# A nanobody against a putative lactoylglutathione lyase

The starting design is a nanobody that rests mainly through CDR2 and CDR3 on a putative lactoylglutathione lyase from Gallaecimonas pentaromativorans. Every structure and binding change here is computed from a modelled interface, and none is measured.

Target sequence: MKTQTMVLFYVNDCAKSQALYQALLARPAAQHSTDFAMFALDGGSFVALKSRQSVLPETLPAAGAAELVLLVGDISDVNRSFEHWRELGLRITQQPQAMPFGYTFVAEDFDGHLLRVCCPAK

Starting nanobody: QVQLVESGGGSVQAGGSLRLSCAASGTISSFFAVGWFRQAPGKEREGVAALNNKINYPYYADSVKGRFTVSLDNAKNTVYLQMNSLKPEDTALYYCAATYKKSLHVLDPSEYDYWGQGTQVTVSA

Structure prediction before any mutation:
Amino acid sequence: MKTQTMVLFYVNDCAKSQALYQALLARPAAQHSTDFAMFALDGGSFVALKSRQSVLPETLPAAGAAELVLLVGDISDVNRSFEHWRELGLRITQQPQAMPFGYTFVAEDFDGHLLRVCCPAK
Amino acid sequence: QVQLVESGGGSVQAGGSLRLSCAASGTISSFFAVGWFRQAPGKEREGVAALNNKINYPYYADSVKGRFTVSLDNAKNTVYLQMNSLKPEDTALYYCAATYKKSLHVLDPSEYDYWGQGTQVTVSA
Repeated sequence: MKTQTMVLFYVNDCAKSQALYQALLARPAAQHSTDFAMFALDGGSFVALKSRQSVLPETLPAAGAAELVLLVGDISDVNRSFEHWRELGLRITQQPQAMPFGYTFVAEDFDGHLLRVCCPAK
Repeated sequence: QVQLVESGGGSVQAGGSLRLSCAASGTISSFFAVGWFRQAPGKEREGVAALNNKINYPYYADSVKGRFTVSLDNAKNTVYLQMNSLKPEDTALYYCAATYKKSLHVLDPSEYDYWGQGTQVTVSA
């Protein structure tokens, strides 16, 4: 079976989160409505935002147990994204640093979803 | 030394409109966020409306969404709060506030460093 990947984040305010993701990804949503917004990522995957109040099942776990990881080609892309996202006001939960798996930082959105930008080692 | 001065408060009947103005002594577009807060007697100060100058997106408390509009006039160095369809529960002292602190939580009063003196809004039934 051939599949395409979409990561869905549950959010308290879809319009507010859409404005943030449009800024941090430097692109508009590919598809959106009152309670949904979907952004195309490089490589053919998507990240999407869905209003928590319009989701079944009604009981949803809190954000922060997973990360969306954006893999980039070099260290300068990590540093550039770090400065851009910091200037937008995202909380940086891990400063840019070398880790065994790559050079990377982590930021947090309105709802506590974790976003990582990583230049892989090797 | 940043100073913020509110004006435009007053008394109005329910369903009416008011426009609040906030003049700043510093360049208001250089702040990360500017906003309007209110405090009713016996209640905590709460966020009403704010602008994040980096995302260029207005934020509203649920209780005022669709009725209030926050805007910035860079030429006049002034922030406005247009208040339409006013209700008695909108009665409060309204404050203008600004911050250089980079935070997504722009309706949280604890994120703000600079505050005006406040202007009273009274809405009668």

Numbering runs sequentially along each chain, not by an antibody scheme. In CDR2, the binder's I55, Y57 and Y59 lie along the target helix bearing A15, K16, A19 and L20. The binder's K54 and K102 form salt bridges with target E87, and its F32 covers target L88 and G89. In CDR3, L104 nestles among target L20, G89, L90, D109 and F110, with a backbone hydrogen bond to G89.

Each variant is built on, and compared with, the best design so far, called the template. All substitutions are in the binder.

## The CDR3 tip and its CDR2 neighbours

The predicted affinity class for S103P is severely compromised. S103 only grazes target G89, and the variant cannot be placed reliably. Proline restricts the backbone, so it may disturb the hydrogen bond made by neighbouring L104.

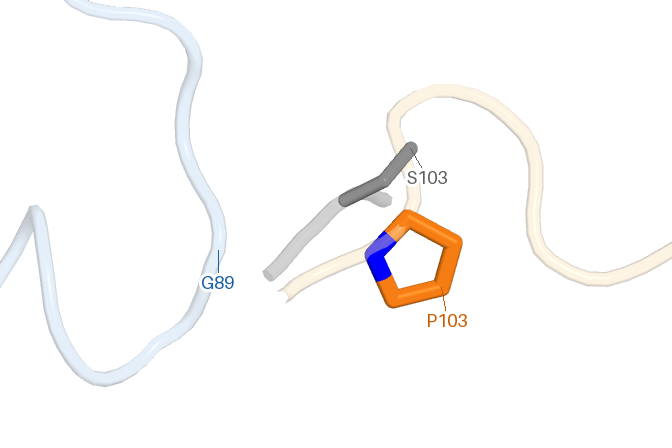
S103P near target G89, laid onto the template's pose, with the old side chain gray, the new one orange and target residues blue. Only one of the repeated predictions is pictured each time, with dashes for its possible hydrogen bonds; the description keeps to bonds found in a majority of the models.

For Y57S, Y59D and L104K together, the model reports greatly impaired binding and no dependable pose. Both tyrosines lose the rings that lie against target K16, and a charge replaces the leucine beside target L20 and L90. Any of these could be responsible.

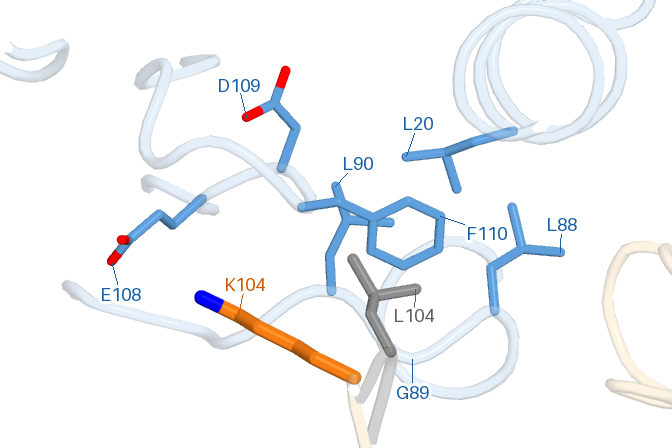
L104K among target L20, G89, L90, D109 and F110.

My read on the prediction for N52D, Y59A, K102R and S103P is a large loss in affinity. The pose is uncertain, so the new contacts are unknown. The set includes the proline that fares poorly alone, and therefore says little about the other three substitutions.

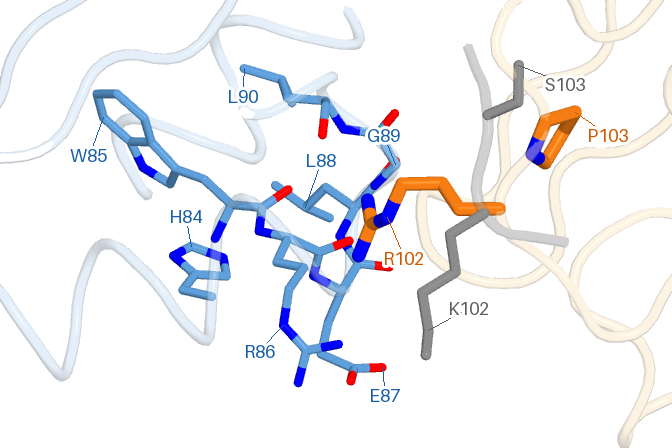
K102R and S103P laid onto the template's pose near target R86, E87 and G89.

With N52Y, Y57H, S103T and L104M, the binder is predicted to be far looser than the template. N52 and S103 hardly reach the target, whereas Y57 and L104 each meet several of its residues. Crowding or poorer packing is plausible, but without a settled pose we cannot choose.

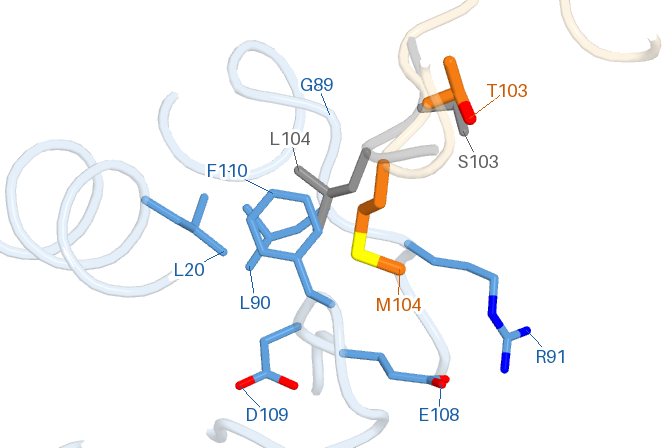
L104M and S103T laid onto the template's pose near target L20, G89, L90 and F110.

## The helix face and the nonpolar patch

In modelled binding, the I55T variant falls far short of the template and finds no reliable pose. I55 rests on target A19 and L20. Threonine keeps the branched shape but is shorter and polar, which probably suits this greasy surface less well.

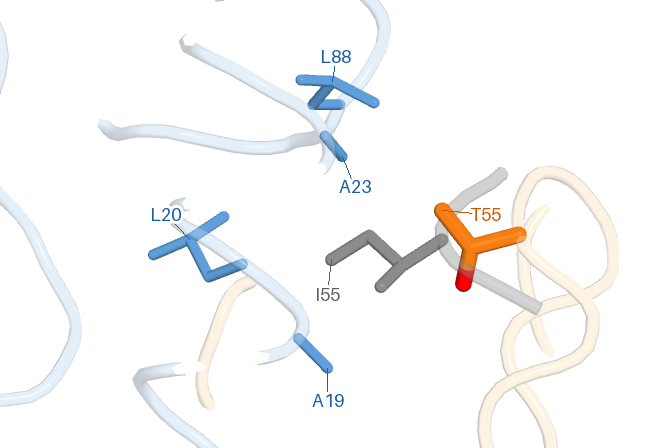
I55T laid onto the template's pose near target A19, L20 and A23.

The combination F32N, K54N, K102R and L104I is predicted to reduce affinity sharply. It removes the ring over target L88 and G89 and alters both lysines that pair with target E87. No trustworthy pose emerges, and no single substitution can be blamed.

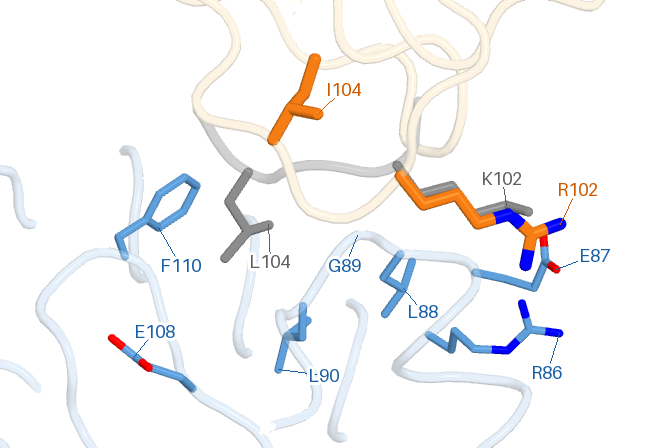
L104I and K102R laid onto the template's pose near target E87, G89, L90 and F110.

For Y57F, predicted affinity is compromised. Y57 lies over target A15, K16 and A19, and phenylalanine lacks only its hydroxyl, yet the pose becomes uncertain. The starting contacts do not explain this.

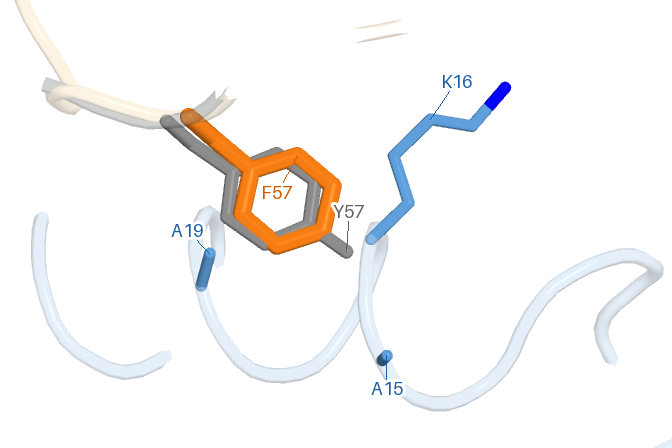
Y57F beside target A15, K16 and A19.

The model gives improved binding for I55T, Y59D and L104I, and this variant becomes the template. D59 gives up the tyrosine's contact with target F110 but adds a salt bridge to target K16. I104 keeps the leucine's contacts, the binder's H105 now meets target F110, and T55 only brushes target A19. Since I55T fares badly alone, the new charge pair is an attractive explanation, although nothing isolates it.

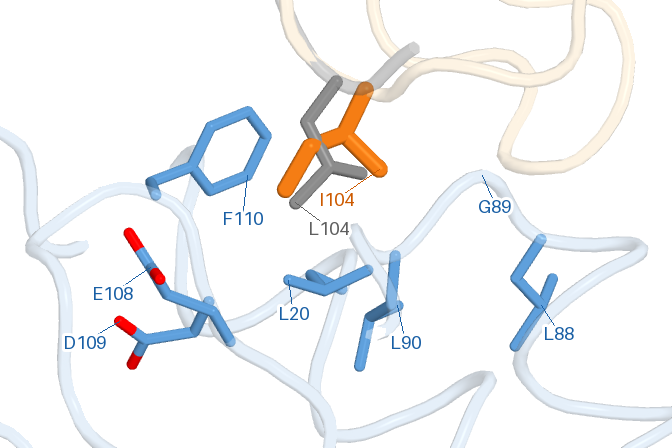
L104I among target L20, G89, L90, D109 and F110.

## The rim at R86 and E87

I read the prediction for K102T as a steep loss in affinity. K102 lies against target E87 and pairs with its charge, despite the like charge of target R86 nearby. Threonine makes only a hydrogen bond to the R86 backbone, apparently a poor exchange for a long side chain's contact with E87.

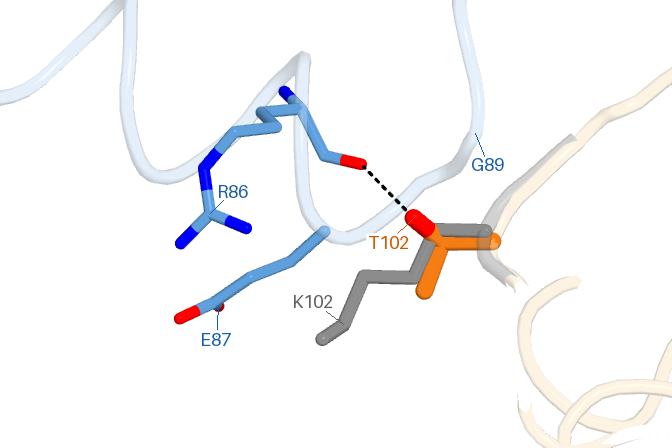
K102T near target R86, E87 and G89.

With K102Y, I104L, S110E and E111K, the binder is expected to be tighter, and all four pass into the template. Y102 spreads over target R86 and E87, giving up the salt bridge but also removing the like-charge pairing. L104 makes the same contacts as isoleucine, while the binder's H105 leaves target F110. Binder positions 110 and 111 have no steady target contact before or after. The credit belongs to the set.

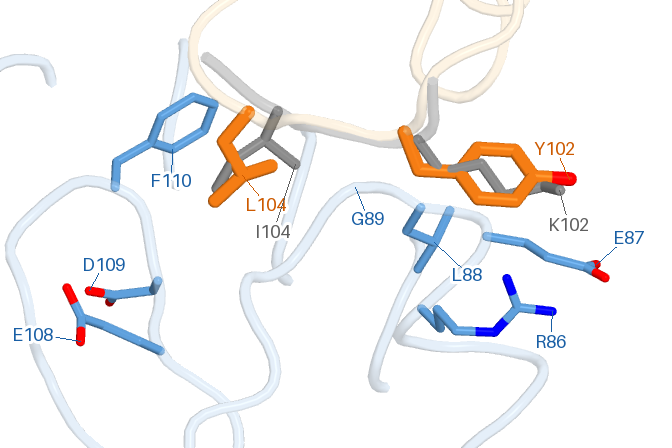
I104L and K102Y near target R86, E87, G89 and F110.

## CDR2 along the target helix

The T55I variant outperforms the template in predicted binding and replaces it. In the template, T55 touches only target L20, whereas isoleucine reaches A19, L20 and F110. Single substitutions in both directions now agree, which suggests that this patch prefers the larger, nonpolar side chain.

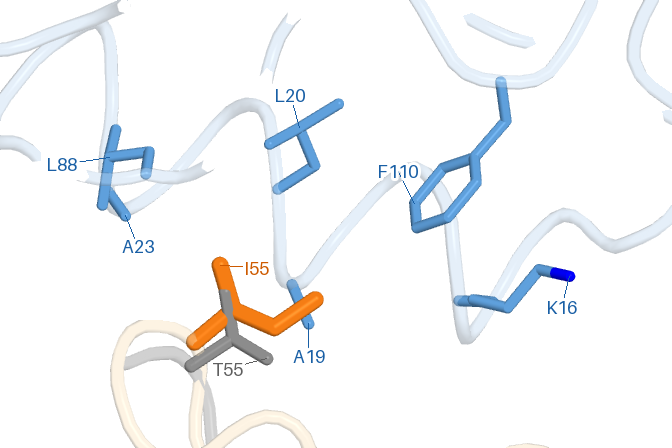
T55I beside target A19, L20 and F110.

Together, N52F, Y57V and D59M are predicted to weaken affinity greatly, leaving no credible pose. The variant adds bulk near target L88, removes the ring from the helix face and abolishes the acid that pairs with target K16. Their separate costs are unknown.

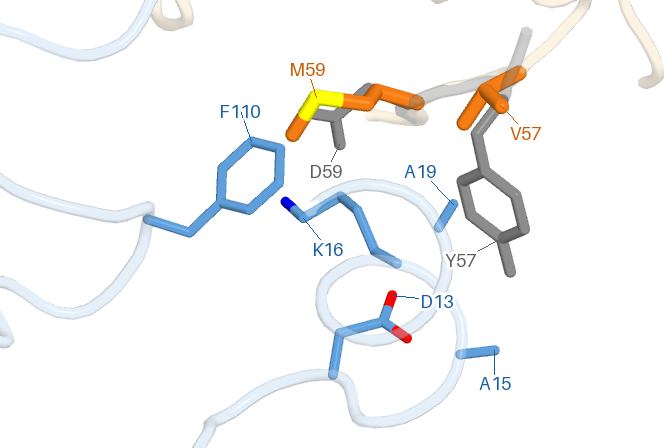
Y57V and D59M laid onto the template's pose near target A15, K16 and A19.

The predicted affinity class for Y57F on this template is essentially unaltered, and Y57 stays. Phenylalanine covers target A15, K16 and A19 just as tyrosine does. The same substitution is unfavourable in the starting design, so the hydroxyl's value seems to depend on context. Perhaps the present interface is anchored well enough to do without it.

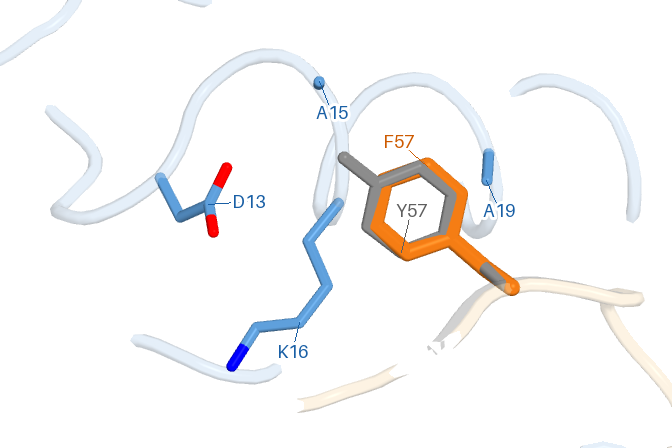
Y57F against target A15, K16 and A19.

For F32W, N52W and I55P, the model returns severely impaired binding and cannot settle on a pose. Two large rings enter near target L88, while proline replaces the isoleucine that meets target A19, L20 and F110. Crowding, lost packing and a distorted CDR2 are all possible causes.

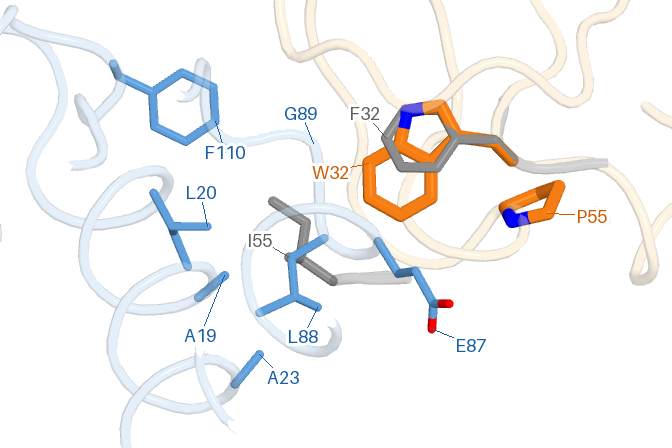
I55P and F32W laid onto the template's pose near target A19, L20, L88 and G89.

## CDR3 positions 102 and 104

My reading of the model for Y102K is no real difference in affinity, so Y102 remains. Lysine regains the salt bridge to target E87, along with the unfavourable proximity to R86. Ring packing and charge pairing seem to be comparable solutions here, which cautions against crediting tyrosine alone for the earlier gain.

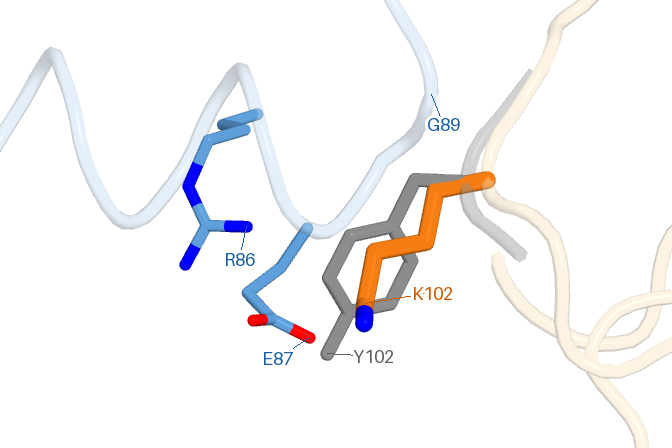
Y102K beside target R86 and E87.

With L104R, the binder is predicted to be much looser than the template. Arginine keeps the backbone bond to target G89 and the contact with F110, and it adds a salt bridge to E108 and a hydrogen bond to the D109 backbone. However, it loses target L20 and L90 and approaches the positive R91, while the binder's I55 trades target A19 for L88. The new polar bonds apparently cannot repay the lost nonpolar packing and the charge repulsion.

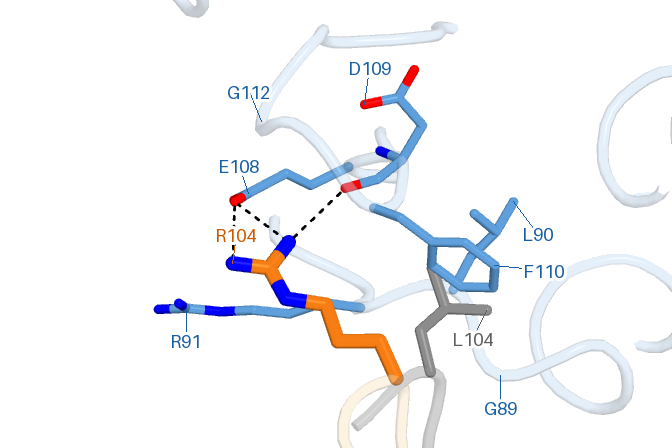
L104R among target G89, R91, E108, D109 and F110.

## What the target asks of a binder

The best design overall is the template produced by T55I. It differs from the start by Y59D, K102Y, S110E and E111K, has a confidently modelled interface, and is predicted to bind far better.

Final nanobody: QVQLVESGGGSVQAGGSLRLSCAASGTISSFFAVGWFRQAPGKEREGVAALNNKINYPDYADSVKGRFTVSLDNAKNTVYLQMNSLKPEDTALYYCAATYKYSLHVLDPEKYDYWGQGTQVTVSA

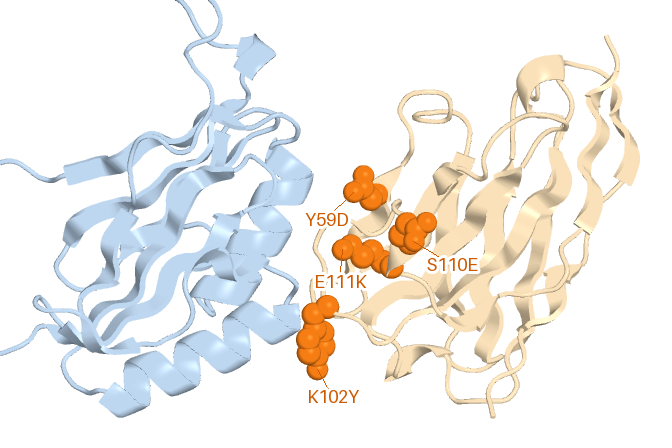
The final complex, with the target pale blue, the binder pale orange and the side chains that differ from the start as orange spheres.

The predictions favour a nonpolar centre, with binder I55 against target A19, L20 and F110, and binder L104 beside it, bonded through its backbone to target G89. Isoleucine makes the same contacts at 104. The binder's F32 and K54 cover target L88 in the best design, though neither is tested alone.

Around that centre, they favour an aromatic ring at binder position 57 over target A15, K16 and A19, with tyrosine the safer choice. An acid at 59 can pair with target K16, although its support comes only from combined substitutions. Position 102 suits a side chain long enough to lie against target E87, either tyrosine or lysine.

They argue against threonine at 55 or 102, proline at 103 and a positive charge at 104. On this surface, extra polar bonds appear to be a poor trade when they cost the packing at the centre.